The binder in this series, a nanobody, covers a sheet of strands and the adjoining loops on the Ig-like V-type domain of human CEACAM7, a cell adhesion molecule. This surface mixes exposed hydrophobic side chains with polar and charged ones.

Target sequence: TNIDVVPFNVAEGKEVLLVVHNESQNLYGYNWYKGERVHANYRIIGYVKNISQENAPGPAHNGRETIYPNGTLLIQNVTHNDAGIYTLHVIKENLVNEEVTRQFYVF

Starting nanobody: QLQLVESGGGLVQAGGSLRLSCTASGSTDLMGWFRQGPGKEREFVAVIDWDGGFIYYVDSVKGRFTISRDNAKNTLYLQMNSLKSEDTAVYYCAARGKGDRSGRRYWGKGTRVTVSS

Here is the predicted structure of the unmutated complex.
Amino acid sequence: TNIDVVPFNVAEGKEVLLVVHNESQNLYGYNWYKGERVHANYRIIGYVKNISQENAPGPAHNGRETIYPNGTLLIQNVTHNDAGIYTLHVIKENLVNEEVTRQFYVF
Amino acid sequence: QLQLVESGGGLVQAGGSLRLSCTASGSTDLMGWFRQGPGKEREFVAVIDWDGGFIYYVDSVKGRFTISRDNAKNTLYLQMNSLKSEDTAVYYCAARGKGDRSGRRYWGKGTRVTVSS
Repeated sequence: TNIDVVPFNVAEGKEVLLVVHNESQNLYGYNWYKGERVHANYRIIGYVKNISQENAPGPAHNGRETIYPNGTLLIQNVTHNDAGIYTLHVIKENLVNEEVTRQFYVF
Repeated sequence: QLQLVESGGGLVQAGGSLRLSCTASGSTDLMGWFRQGPGKEREFVAVIDWDGGFIYYVDSVKGRFTISRDNAKNTLYLQMNSLKSEDTAVYYCAARGKGDRSGRRYWGKGTRVTVSS
């Protein structure tokens, strides 16, 4: 799984996309976390594939984040506190998962 | 090493209910249930993440089974309602350790569920 950050340096008040490129089969969904570690308290938002309620907001969700069916994360109205490391957790069948980490900066 | 111990299996009549439990020896991230029926391969049943915000079921059990967890007790549950003979299987608890980056999955020994008509 690859993630492109658009843009890497984000102006305060603007938006950033963490664009997910995943060709894996048999995935169940995605979870996004603030920080470099997968921890429940830092889960921002998840996507559950093939159910009517697609989004699963987490404890770190604050209403500015949107997740798309391919796992892409949009953060709107970026603040200084949004800068830093984000971890994508790709959930696959048989409890197989993949972690990918990216970061962006705010000026 | 993370150890998983299932309980709650047994013999139940079709249409009945049964609750499975799985106690983990330590903190877990993803947890799930799998089952293996007679002469069949092990198949996925349900998965739940740490905070319960991500839950996914195989279509054949959706609406009848409910996965849940109690993190204070390190215990995973599967409430099985409206049981059918097709649900007869050995049910296995599976988990990943919290903070474990190895990708290692841990499995219990299983608990047997027999649904009679």

Numbering is sequential along each chain and follows no antibody scheme. At the start, binder F54 lies against target Y28, G29, V48 and I91, and binder L30 against target I91 and L95. Binder D49 and D51 form salt bridges with target R43, while binder R105 hydrogen-bonds to the backbone of target N94. Every structure and every effect on binding here is computed, not measured. Each variant is built on and compared with the current lead, initially the starting nanobody.

## Variant 1

What do D29Y, W50A, I55R and Y56W do together?

They are predicted to boost binding, and this variant becomes the current lead. Binder D29 only grazes target V38 and H89, whereas the tyrosine rests against V38 and hydrogen-bonds to its backbone. Binder A50 still meets target A40, R55 stays peripheral, and W56 keeps target Y28 but loses V48. The tyrosine's longer reach may explain the gain, though no change is isolated.

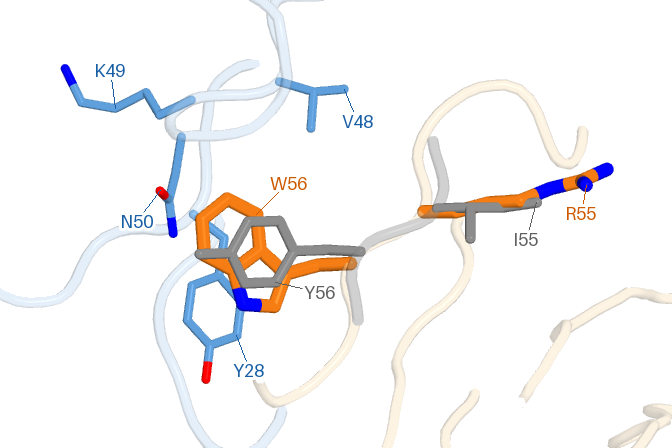
Y56W and I55R are shown by target Y28, V48, K49 and N50, with old side chains gray, new ones orange and target residues blue. Dashes in these pictures mark polar contacts in a single prediction; only those that persist from model to model count as bonds in the text.

## Variant 2

How does a variant with Y29W, F54I, A94L and A95M fare?

It underperforms badly in silico and is dropped. No reliable placement emerges, so its contacts are unknown. The changes replace binder Y29, which bonds to target V38, and remove the ring that binder F54 lays across the hydrophobic patch. Either could matter, as could enlarging two alanines that hardly reach the target.

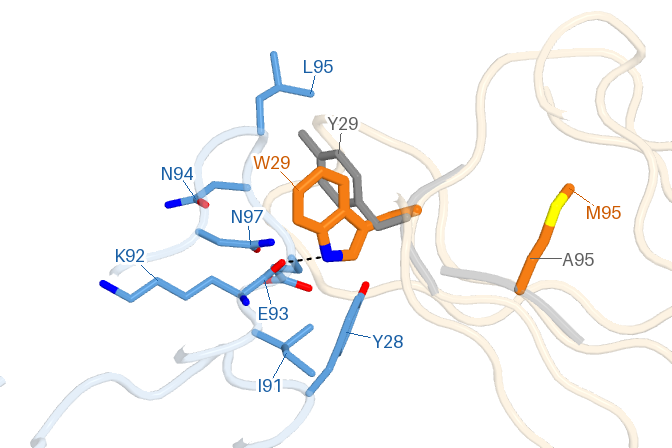
Y29W and A95M appear near target Y28, I91, N94 and L95, with the old binder laid onto the new pose.

## Variant 3

What follows from pairing M31W with R55L?

The variant is expected to be a stronger binder, and both changes carry forward. Contacts at these positions do not explain why: before and after, binder residue 31 only skims target L95, and residue 55 only skims target V48.

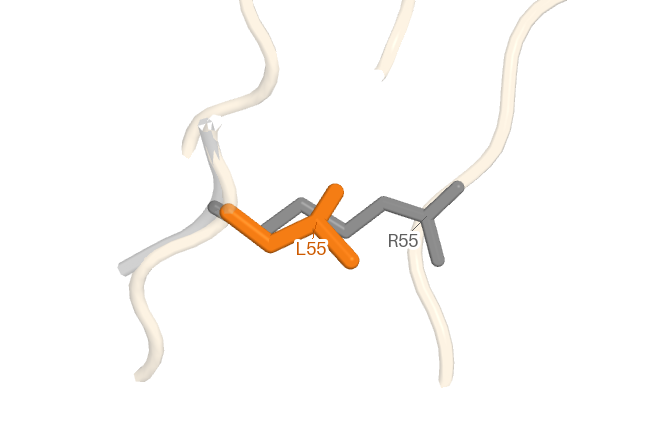
R55L is shown with no target residue close enough to draw.

## Variant 4

What is the effect of G53Y alone?

It is predicted to diminish binding sharply, so glycine stays. Binder G53 scarcely reaches target R43 and A56, while the tyrosine leans on R43. Several contacts appear elsewhere, but binder D51 loses target P59. A bulky ring may disturb the turn beside the salt bridges, or that turn may need glycine's backbone freedom.

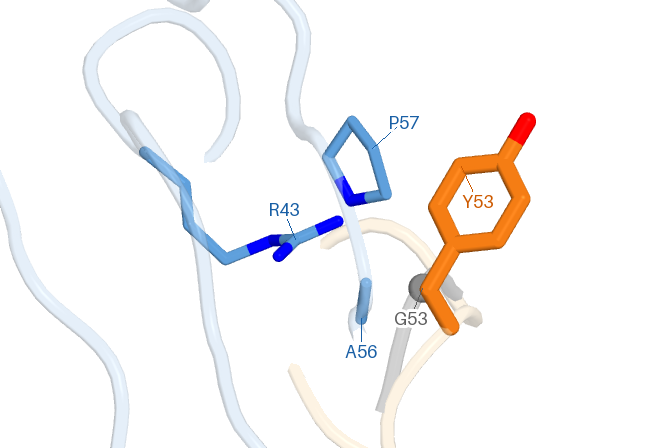
G53Y is shown beside target R43, A56 and P57.

## Variant 5

How does L30V compare with the current lead?

It underperforms by a wide margin in silico and is not kept. Binder L30 nestles against target I91 and L95, while the valine variant cannot be placed with confidence. Valine is also hydrophobic, but it is shorter and branches nearer the backbone, so reach and shape probably matter here.

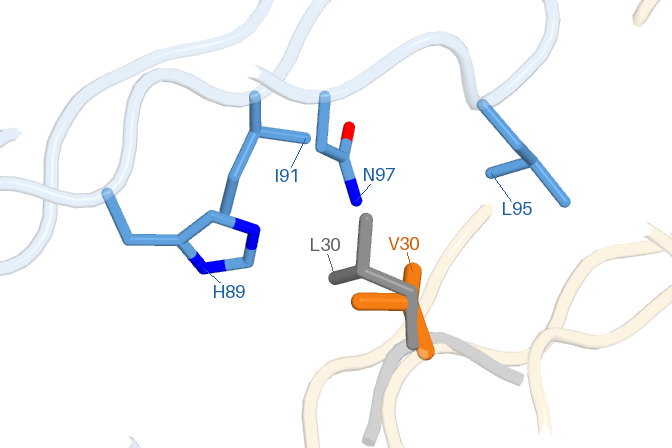
L30V is shown with target H89, I91, L95 and N97.

## Variant 6

What happens when W56D accompanies A94I?

A much weaker binder is expected, and the current lead stands. In that lead, binder W56 spreads over target Y28, V48, K49 and N50, while binder A94 hardly meets target L95. The new complex is uncertain. A small, charged aspartate seems a poor substitute for a broad ring, although A94I may share the blame.

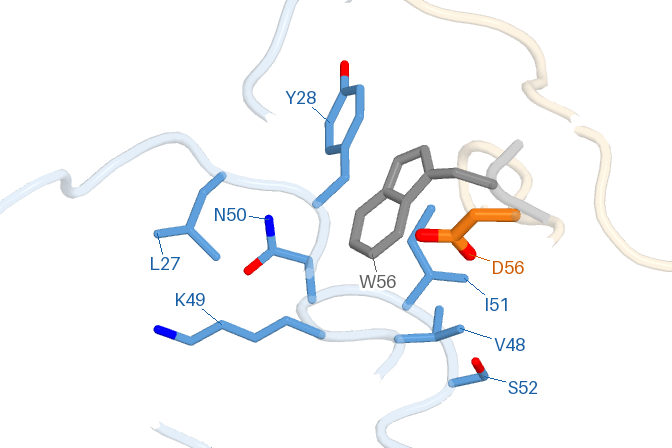
W56D is shown near target Y28, V48, K49 and N50.

## Variant 7

Where does Y29H leave the design?

It performs about the same in silico, and the current lead keeps tyrosine. Binder Y29 touches target V38 and hydrogen-bonds to target H89. Histidine retains V38 and bonds to target Y33 instead, while binder D100 takes up a bond to H89 and binder W56 loses some contact. Either polar ring seems able to serve this spot.

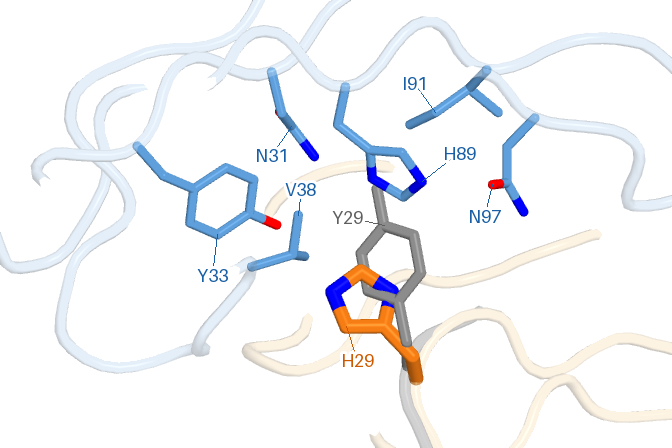
Y29H is shown among target Y33, V38 and H89.

## Variant 8

What comes of combining Y29N, V47D, W56H and K98T?

Predicted binding diminishes steeply, and none is retained. With no dependable model of the complex, only the old contacts offer clues. Two large rings give way to smaller side chains, the lysine that bonds to target H39 is removed, and a charge arrives where binder V47 meets hydrophobic target L95. Any of these could be costly.

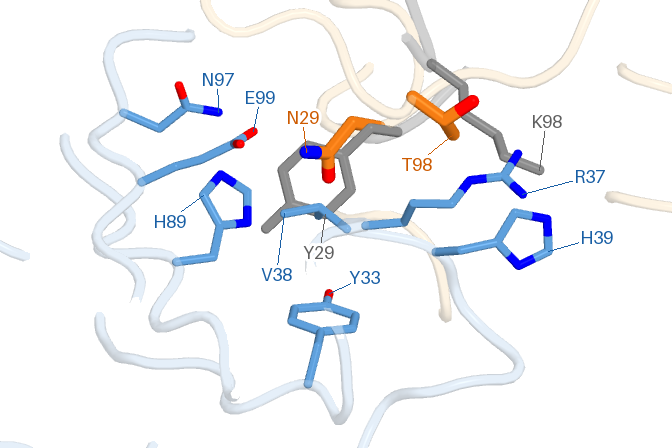
Y29N and K98T are shown near target Y33, V38, H39 and H89.

## Variant 9

How do D51I, G53Q, R96W and K98H affect the prediction?

The variant is expected to bind far more weakly and is set aside. Its placement is unreliable, but isoleucine cannot reproduce the salt bridge from binder D51 to target R43. The changes also replace the nearby glycine and the side chains that hydrogen-bond to target L95, N97 and H39, so the cause cannot be narrowed down.

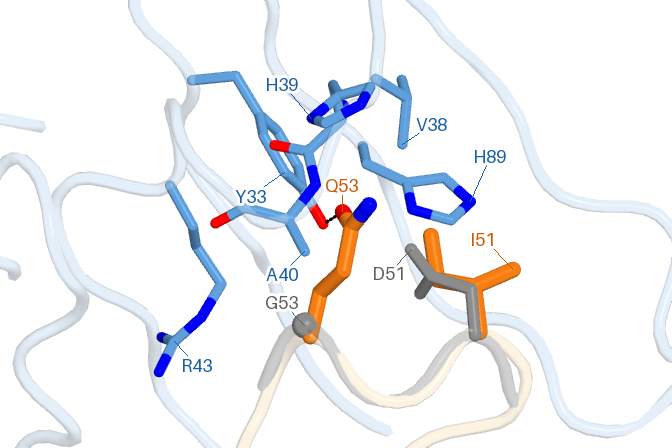
G53Q and D51I appear near target V38, H39, A40 and R43, with the old binder laid onto the new pose.

## Variant 10

What results from W31M, F54L, W56Y and R105K?

Together they underperform heavily in silico, leaving the current lead in place. No trustworthy new contacts are available. Binder M31 and Y56 both occur in the starting design, which casts more suspicion on the other changes. Leucine lacks the flat face that F54 presents to target Y28, G29 and V48, and lysine may not reproduce arginine's bond to the backbone of target N94.

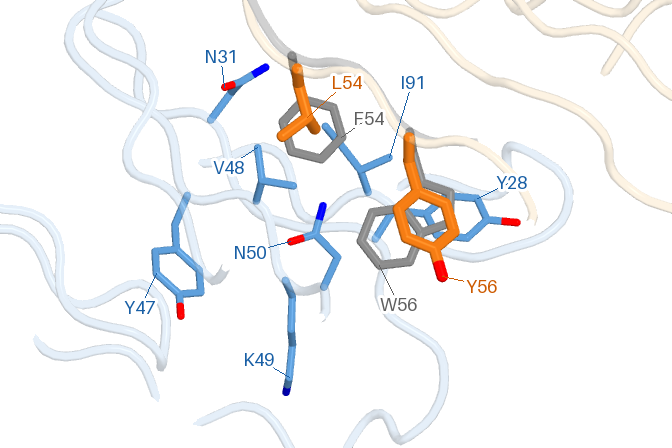
F54L and W56Y are shown with target Y28, N31, V48 and I91.

## Variant 11

How does the design respond to L55R and G99Y?

It outperforms the current lead in silico and takes its place. Neither new side chain makes much contact: binder R55 brushes target V48 and N50, and binder Y99 brushes target V38 and H39, where glycine has no steady partner. Elsewhere, binder W56 gains a hydrogen bond to the backbone of target K49, and binder K62 a salt bridge with target E54, though contacts with target A40 are lost. The benefit may therefore be indirect.

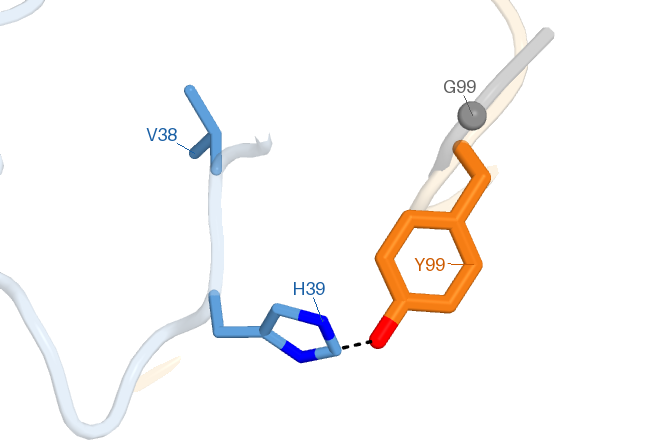
G99Y is shown beside target V38 and H39.

## Variant 12

What is expected of W56E with R105Q?

The pair is predicted to diminish binding greatly and is discarded. In the current lead, binder W56 and R105 each combine a hydrogen bond to the target's backbone with hydrophobic contact. The variant has no convincing bound arrangement, perhaps because glutamate cannot cover target Y28 and V48, or because glutamine falls short of target N94.

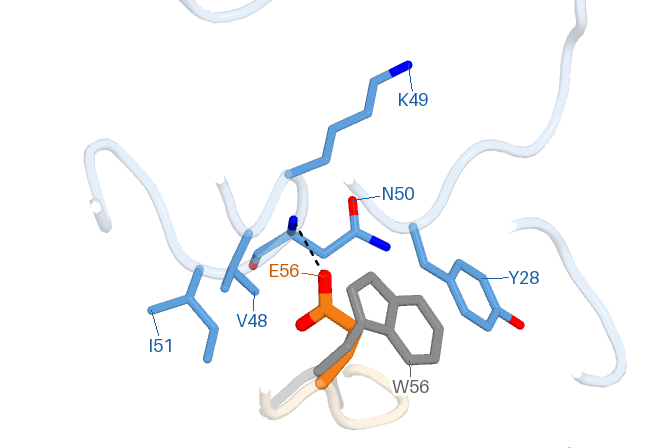
W56E is shown near target Y28, V48, K49 and N50.

## Variant 13

What does R96L do by itself?

It is predicted to boost binding and joins the current lead. Binder R96 hydrogen-bonds to the backbone of target L95, whereas leucine only grazes target L95 and N97, so direct contact does not explain the gain. Binder V47 and F54 pick up target Y28, while binder F34 loses target N94 and L95. The interface may settle more favorably without the long, charged side chain.

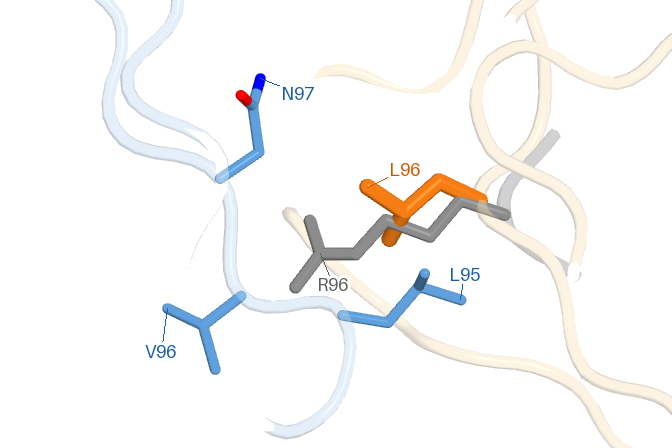
R96L is shown with target L95, V96 and N97.

## Variant 14

How does the set Y29Q, F54Y, A95F and R105L perform?

It underperforms severely in silico and goes no further. The modelled nanobody adopts a different pose: binder residue 54 leaves the patch around target Y28 for V6 and P7, and residue 105 leaves target N94 and L95 for Y68. Binder residue 29 loses its hydrogen bonds to target Y33 and H89. Altering several anchors at once probably undermines the original fit.

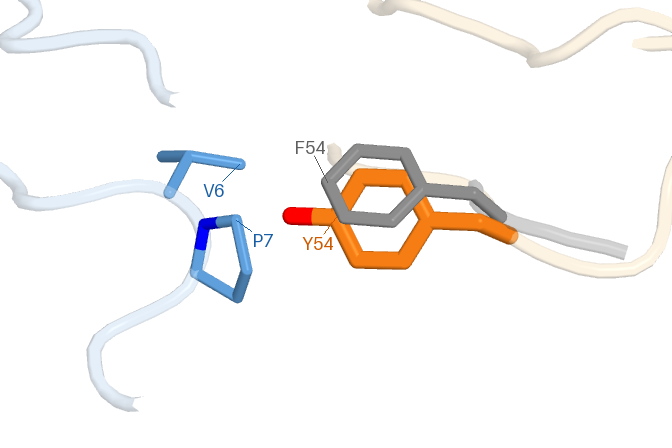
F54Y appears by target V6 and P7, with the old binder laid onto the new pose.

## Variant 15

What is the combined effect of V47W, D51H, L96I and R105K?

A far weaker binder is predicted, so the current lead is unchanged. The new pose is too uncertain to interpret. Tryptophan may crowd the space binder V47 occupies against target Y28 and L95, and histidine lacks the negative charge that pairs with target R43. The other changes may also contribute.

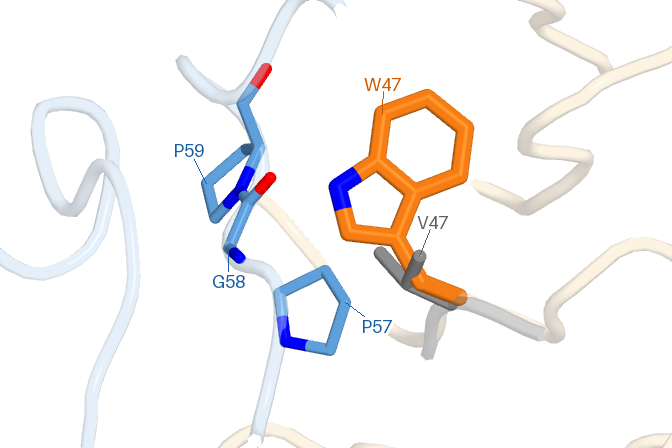
V47W appears by target P57, G58 and P59, with the old binder laid onto the new pose.

## Variant 16

How does L96I fare on its own?

It is expected to be a weaker binder, and leucine is retained. Isoleucine sits more firmly against target L95, but binder R105 loses its hydrogen bond to the backbone of target N94. Branching next to the backbone may shift the binder loop carrying both residues, at a cost that added contacts do not repay.

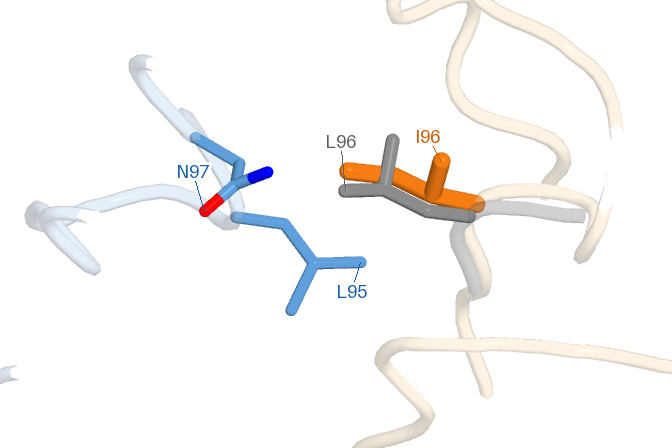
L96I is shown beside target L95 and N97.

## The resulting design

Variant 13 is the overall best and far outperforms the start in silico. It carries D29Y, M31W, W50A, I55R, Y56W, R96L and G99Y.

Final sequence: QLQLVESGGGLVQAGGSLRLSCTASGSTYLWGWFRQGPGKEREFVAVIDADGGFRWYVDSVKGRFTISRDNAKNTLYLQMNSLKSEDTAVYYCAALGKYDRSGRRYWGKGTRVTVSS

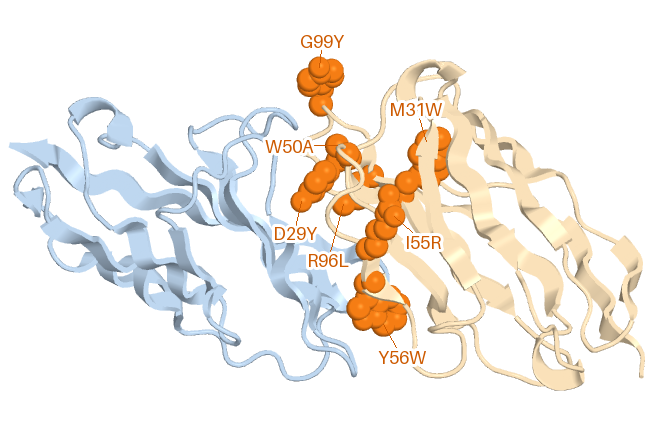
The whole final complex is shown with the target pale blue, the binder pale orange and side chains that differ from the start as orange spheres.

The predictions favor well-fitted hydrophobic cover for target Y28, V48, I91 and L95, supplied by aromatic binder F44, F54 and W56 and aliphatic L30 and V47. Around this cover, they favor acidic binder D49 and D51 against target R43, basic binder K62 near target E54, and binder R105 at the backbone of target N94. A polar ring, tyrosine or histidine, suits binder position 29, and leucine is preferred to arginine or isoleucine at position 96.

Single changes argue most clearly against shortening binder L30 to valine or replacing G53 with a bulky ring. The predictions also discourage placing an acid at binder position 56 and replacing D51, F54 or R105, although that evidence comes only from combined changes.